# A nanobody against the phosphocarrier protein HPr

The target is the phosphocarrier protein HPr from Gammaproteobacteria.

Target sequence: MPAREITIINKLGLHARAAAKFVGVASCYSCDIGLGRSADQTVDGKSIMAVMMLAAGQGTTLHLKTEGQDAEKAMDALVALIENRFDEGE

Starting nanobody, numbered sequentially along the chain: EVQLVESGGGLVQPGGSLTLSCAASGSISSDNYFAWYRQAPGKKRELVAGILDDGYALYADSVKGRFTISRDNAKNSVYLQMNSLRAEDTAVYYCAVVLFGGGPEEHWGQGTLVTVSS

Co-folded model of the target and the binder:
Amino acid sequence: MPAREITIINKLGLHARAAAKFVGVASCYSCDIGLGRSADQTVDGKSIMAVMMLAAGQGTTLHLKTEGQDAEKAMDALVALIENRFDEGE
Amino acid sequence: EVQLVESGGGLVQPGGSLTLSCAASGSISSDNYFAWYRQAPGKKRELVAGILDDGYALYADSVKGRFTISRDNAKNSVYLQMNSLRAEDTAVYYCAVVLFGGGPEEHWGQGTLVTVSS
Repeated sequence: MPAREITIINKLGLHARAAAKFVGVASCYSCDIGLGRSADQTVDGKSIMAVMMLAAGQGTTLHLKTEGQDAEKAMDALVALIENRFDEGE
Repeated sequence: EVQLVESGGGLVQPGGSLTLSCAASGSISSDNYFAWYRQAPGKKRELVAGILDDGYALYADSVKGRFTISRDNAKNSVYLQMNSLRAEDTAVYYCAVVLFGGGPEEHWGQGTLVTVSS
């Protein structure tokens, strides 16, 4: 079960557009995806409302978990999205 | 109270097309996100497509190239054009809206059934 700490680095943080991109990538995979401010309290990473309610600004460290058949591919894709600043350039 | 009314579901043959509509009433903030979800028997509800108030759209990989989400901000309506339908697209389709203007609010429609069968 992949689990990783990842820091939000884009200027605007996990705002509506970034949350939509996260959910879009997450929705490509069948595994369960959890995202949260702590490892033991994650929300559904396929829910834009749940992801947005994390209110994660630039510099916030989140815990990302994936579980299921395609869990490693999902982790790699989501980490890449976050590390690429949600494709926002800054 | 925000209310969502879906329409356009029905029975269609494989390879056919349907357009789903979702009309929202009540107080809709300008900062919002509409989405279509679907739930097939025995499966978890899954995102199909979503669209932000500025028109940015996203799609589940299983429907990319076949489905198109669009919106009419003047009517507070969202549409899902479904082409090249397959049996696995059979599900109850739900419209949802998330409003961002004072702490997120989430509202759901009652669902519309789409059956793809020969």

Every structure and every change in binding described here is computed, not measured.

## CDR1 and CDR2 against the HPr helices

The first design, Tyr56→Asn in the binder's CDR2, is a predicted regression from the starting nanobody, our incumbent. Tyr56 lies against HPr's Arg17 and Lys21, whereas the asparagine variant cannot be placed reliably. An aromatic ring suits the long carbon stems of these basic residues, and a short amide probably cannot cover them.

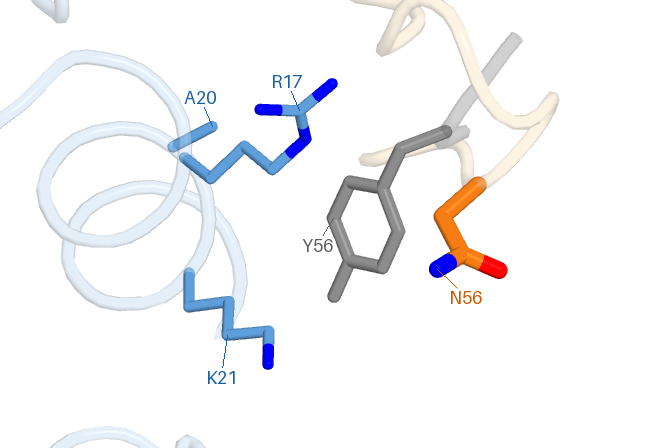
Tyr56→Asn, with the old side chain in gray, the new one in orange, and target residues Arg17, Ala20 and Lys21 in blue. Each close-up shows one of several predicted models, with close polar atoms joined by dashes; a bond that most other predictions lack is treated as absent in the text.

Tyr33→Asp, in CDR1, leaves the binder's modelled hold far looser than the incumbent's. The tyrosine rests on the target's Ile48, and with aspartate no dependable arrangement emerges. The likely cost is exchanging a broad ring for a small charged group beside a hydrocarbon side chain.

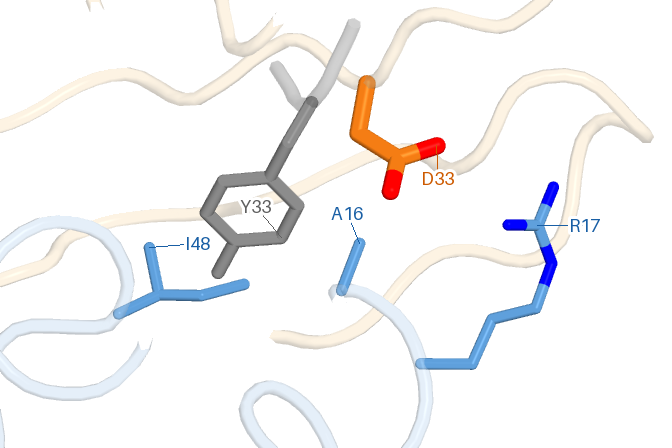
Tyr33→Asp beside target residues Ala16, Arg17 and Ile48.

Following Leu58→Phe in CDR2, predicted binding is essentially unaltered, so leucine stays. Leu58 covers HPr's Ala20 and Gly24, small residues that leave the helix surface accessible. Phenylalanine keeps both and also reaches Val23, but the wider coverage brings no evident benefit.

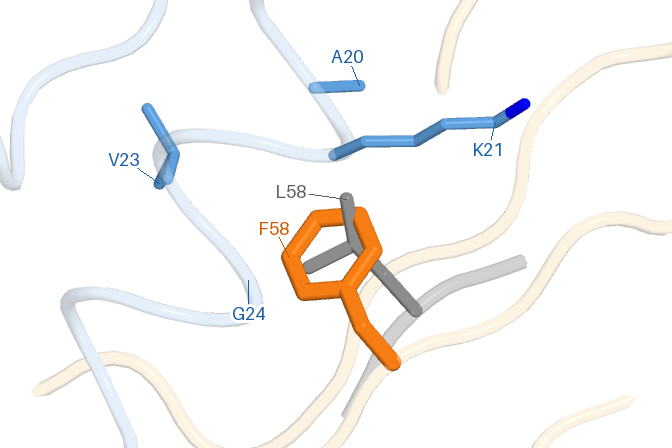
Leu58→Phe with target residues Ala20, Lys21, Val23 and Gly24.

For binding HPr, Leu58→Asn is expected to put the binder on par with the incumbent, which again stands. Asparagine retains the target's Gly24 and gives up Ala20. That a polar side chain does about as well suggests that leucine contributes little here.

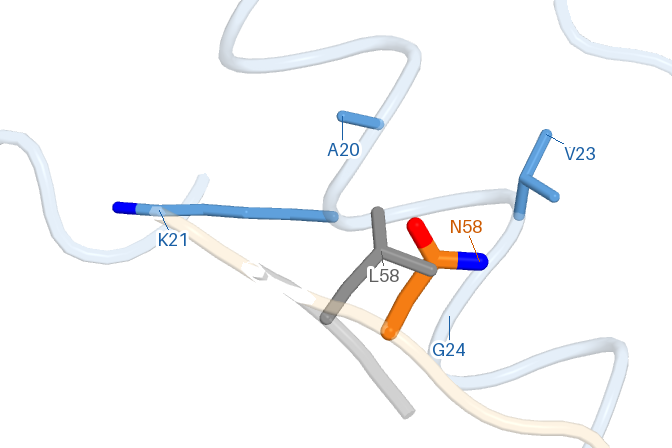
Leu58→Asn with target residues Ala20, Lys21, Val23 and Gly24.

Leu52→Glu, also in CDR2, is computed to be a large step back from the incumbent. Leu52 sits against the target's Arg17 and Ala20, while the glutamate variant has no trustworthy placement. One might expect an acid to pair with that arginine, but this position seems to need a nonpolar surface against the arginine's stem and the alanine's methyl group.

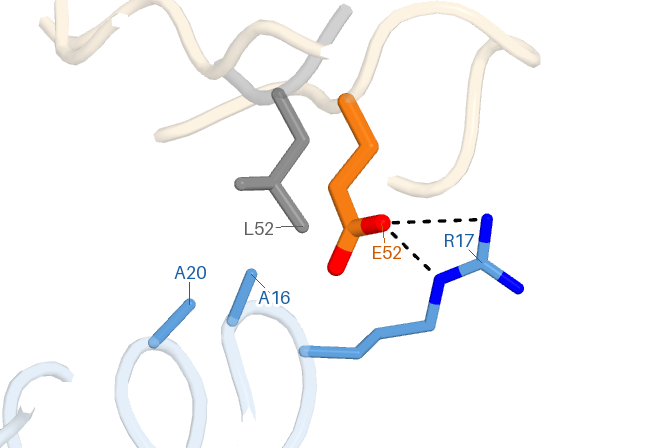
Leu52→Glu near target residues Ala16, Arg17 and Ala20.

## CDR3 beside the target's Met49

Glu106→Ile, in CDR3, loosens the predicted hold relative to the incumbent. Glu106 leans on HPr's Met49, and with isoleucine the model no longer settles on a clear complex. A hydrophobic residue would seem a natural partner for methionine, so the contact alone does not explain this loss.

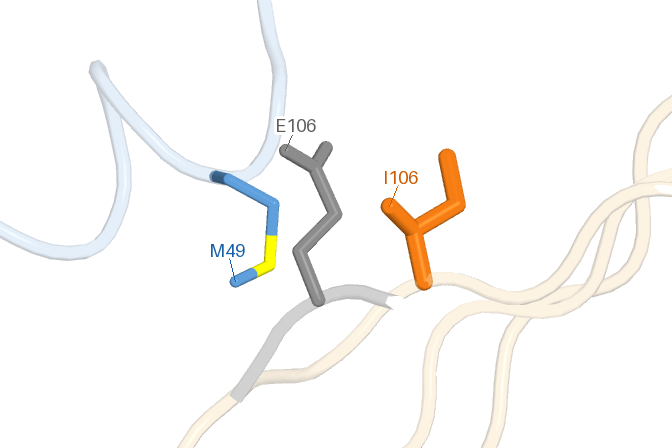
Glu106→Ile next to target residue Met49.

## CDR2 along the helix from Ala16 to Gly24

With Leu58→Ile, predicted binding is greatly enhanced, and this design becomes the incumbent. Isoleucine keeps the target's Ala20 and Gly24 and adds Val23, while elsewhere the binder's Phe100 loses touch with HPr's Ala16. Reaching Val23 cannot be the whole explanation, since phenylalanine does so without benefit. Isoleucine branches closer to the backbone, and that more constrained shape may fit the shallow helix surface better.

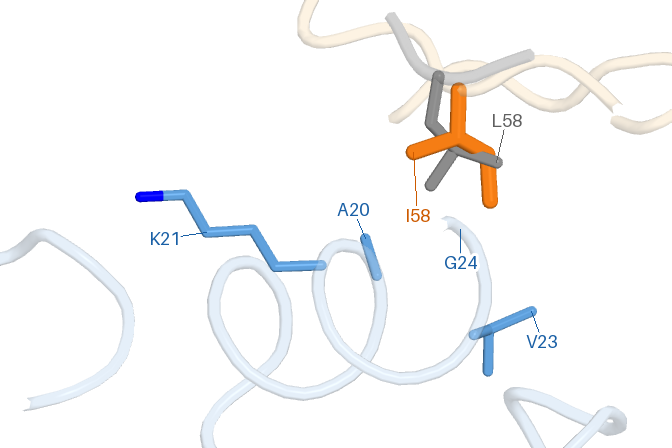
Leu58→Ile with target residues Ala20, Lys21, Val23 and Gly24.

Leu52→Phe is expected to make the binder far inferior to the new, Ile58-bearing incumbent. In that background Leu52 contacts the target's Ala16 as well as Arg17 and Ala20, but the phenylalanine variant cannot be positioned with confidence. The side chain is still hydrophobic, so the size or flatness of the ring is the likelier problem.

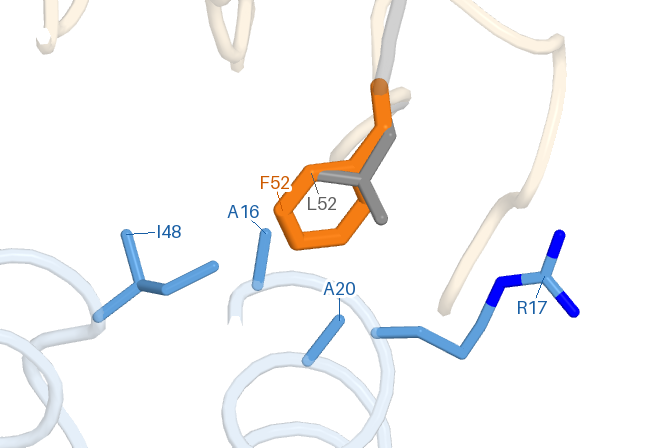
Leu52→Phe laid onto the earlier design's pose, with target residues Ala16, Arg17, Ala20 and Ile48.

Leu52→Ile comes out as a predicted regression from the incumbent. Isoleucine keeps HPr's Arg17 but loses Ala16 and Ala20, and the return of the binder's Phe100 to Ala16 does not compensate. The same exchange that helps at position 58 hurts here. Since the two residues are isomers, this points to shape, with leucine's more distant branch apparently better placed to reach the alanines.

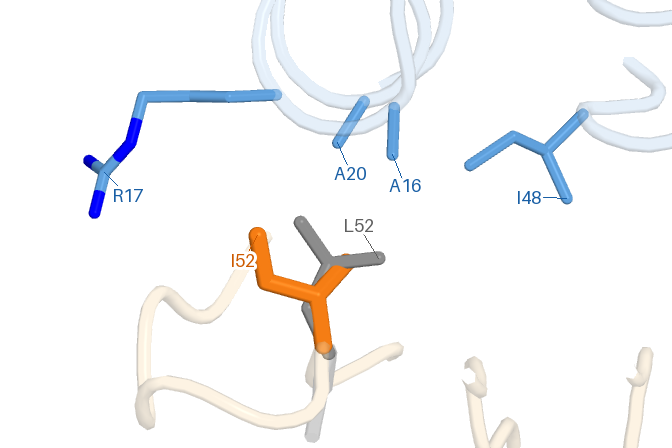
Leu52→Ile with target residues Ala16, Arg17, Ala20 and Ile48.

Leu52→Tyr leaves the computed grip much weaker than the incumbent's. Leucine's fit against the target's Ala16, Arg17 and Ala20 gives way to an uncertain placement. Taken with phenylalanine, this suggests there is too little room for an aromatic ring, with or without a hydroxyl.

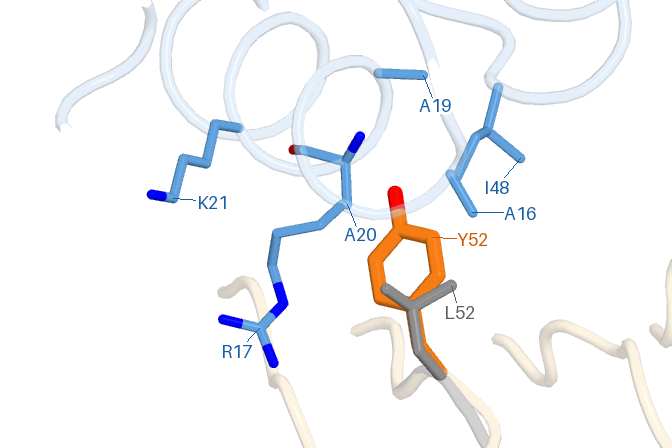
Leu52→Tyr laid onto the earlier design's pose, among target residues including Ala16, Arg17, Ala20 and Ile48.

After Tyr56→Ser, modelled binding is sharply reduced. The incumbent's tyrosine spans HPr's Arg17, Ala20 and Lys21, whereas serine makes no lasting contact, presumably because it is too short. Elsewhere the binder's Leu52 leaves the target's Ala16 and Phe100 takes it up, while framework residue Leu47 meets HPr's Ser27. These new contacts evidently do not make up for the ring.

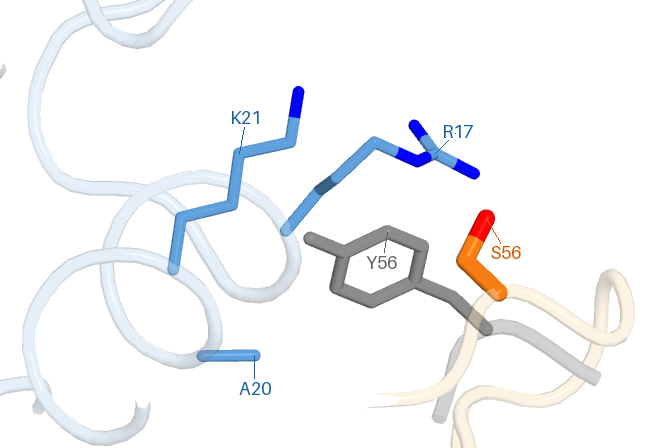
Tyr56→Ser facing target residues Arg17, Ala20 and Lys21.

As a partner for HPr, the Tyr56→Pro design is predicted to be far inferior to the incumbent. The ring that covers the target's Arg17, Ala20 and Lys21 is gone, and no convincing binding mode remains. Proline lacks tyrosine's reach, as asparagine and serine do, and its restricted backbone may also distort CDR2.

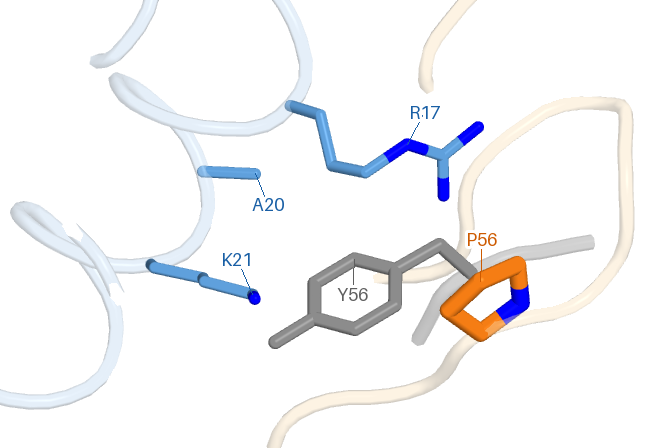
Tyr56→Pro facing target residues Arg17, Ala20 and Lys21.

## CDR3 and the methionine patch

Glu105→Asp, in CDR3, brings no appreciable change in predicted binding and is not carried forward. Both glutamate and aspartate only graze the target's Met49. Shortening such a peripheral side chain while keeping its charge probably alters little that HPr encounters.

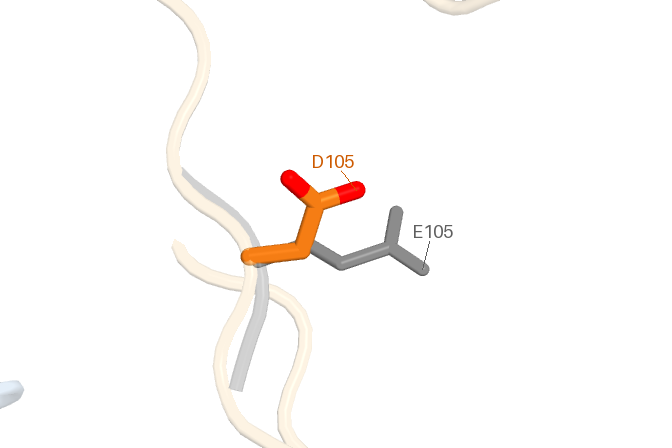
Glu105→Asp, with no target residue near enough to be drawn.

Pro104→Leu, one position earlier, tightens the predicted hold and joins Ile58 in the incumbent. Proline contacts HPr's Met49 and Met53, and leucine adds Met52, while the binder's Phe100 regains the target's Ala16. Methionines offer a pliable hydrophobic surface that a longer aliphatic side chain plausibly fills better. Releasing proline's backbone constraint may contribute as well.

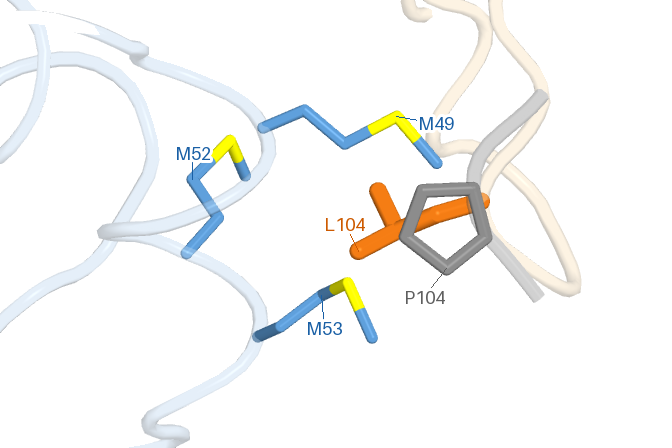
Pro104→Leu against target residues Met49, Met52 and Met53.

## CDR2 around the target's Ala20

Following Ile58→Arg, computed binding falls far below the incumbent's. Isoleucine lies over HPr's Ala20, Val23 and Gly24, but the arginine variant finds no well-defined position. This patch tolerates the small, neutral asparagine about as well as leucine, so arginine's length and charge are likelier causes than polarity alone.

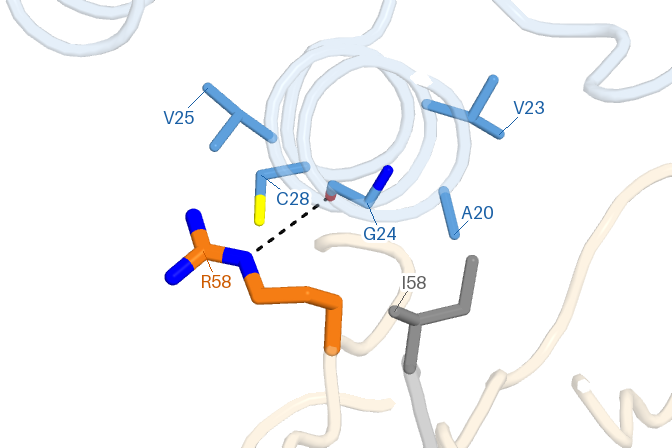
Ile58→Arg with target residues Ala20, Val23, Gly24, Val25 and Cys28.

Tyr56→Trp is expected to make a much poorer binder than the incumbent. Of tyrosine's target partners Arg17, Ala20 and Lys21, tryptophan keeps only Lys21, and the nanobody shifts on HPr. The binder's Asp54 loses its salt bridge to Arg17, and its Leu52 and Ile58 come away from the target's Ala16 and Val23, respectively. In the new arrangement, the binder's Asp31 pairs with Arg17, its Leu47 meets Ser27 and its Leu52 meets Lys21. The larger ring seems to be accommodated only at the expense of its CDR2 neighbors.

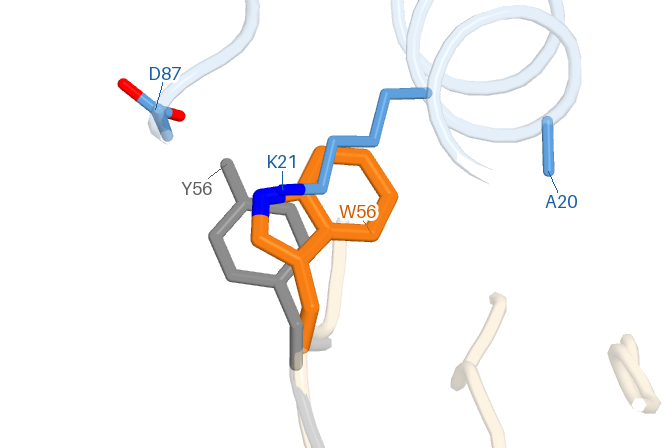
Tyr56→Trp with the old binder laid onto the new pose, showing target residues Ala20, Lys21 and Asp87.

## The interface as a whole

The best design carries Leu58→Ile and Pro104→Leu. It is predicted to bind far better than the starting nanobody, although confidence in its modelled interface is only moderate.

Final sequence: EVQLVESGGGLVQPGGSLTLSCAASGSISSDNYFAWYRQAPGKKRELVAGILDDGYAIYADSVKGRFTISRDNAKNSVYLQMNSLRAEDTAVYYCAVVLFGGGLEEHWGQGTLVTVSS

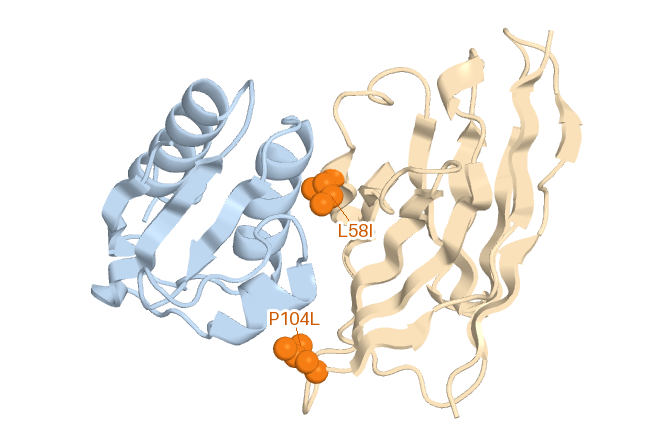
The final complex, with HPr in pale blue, the nanobody in pale orange, and the side chains that differ from the start as orange spheres.

The predictions favor closely fitted, mostly nonpolar side chains on two helical surfaces of HPr. Along the target's Ala16 to Gly24, they favor leucine at binder position 52, tyrosine at 56 and isoleucine at 58, with Asp54 forming a salt bridge to Arg17. Along the target's Ile48 to Met53, they favor the binder's Tyr33 on Ile48, leucine at 104 across the methionines, and glutamate retained at 106. The binder's Val98 and Phe100 also contact this surface, and its Asp61 touches HPr's Cys28, but like Asp54 they are untested by substitution.

The predictions argue against a charged residue at 33, 52 or 58, an aromatic ring or early branch at 52, and either a smaller or a bulkier replacement for Tyr56. Hydrophobicity alone appears insufficient: in these models, even leucine and isoleucine are not interchangeable.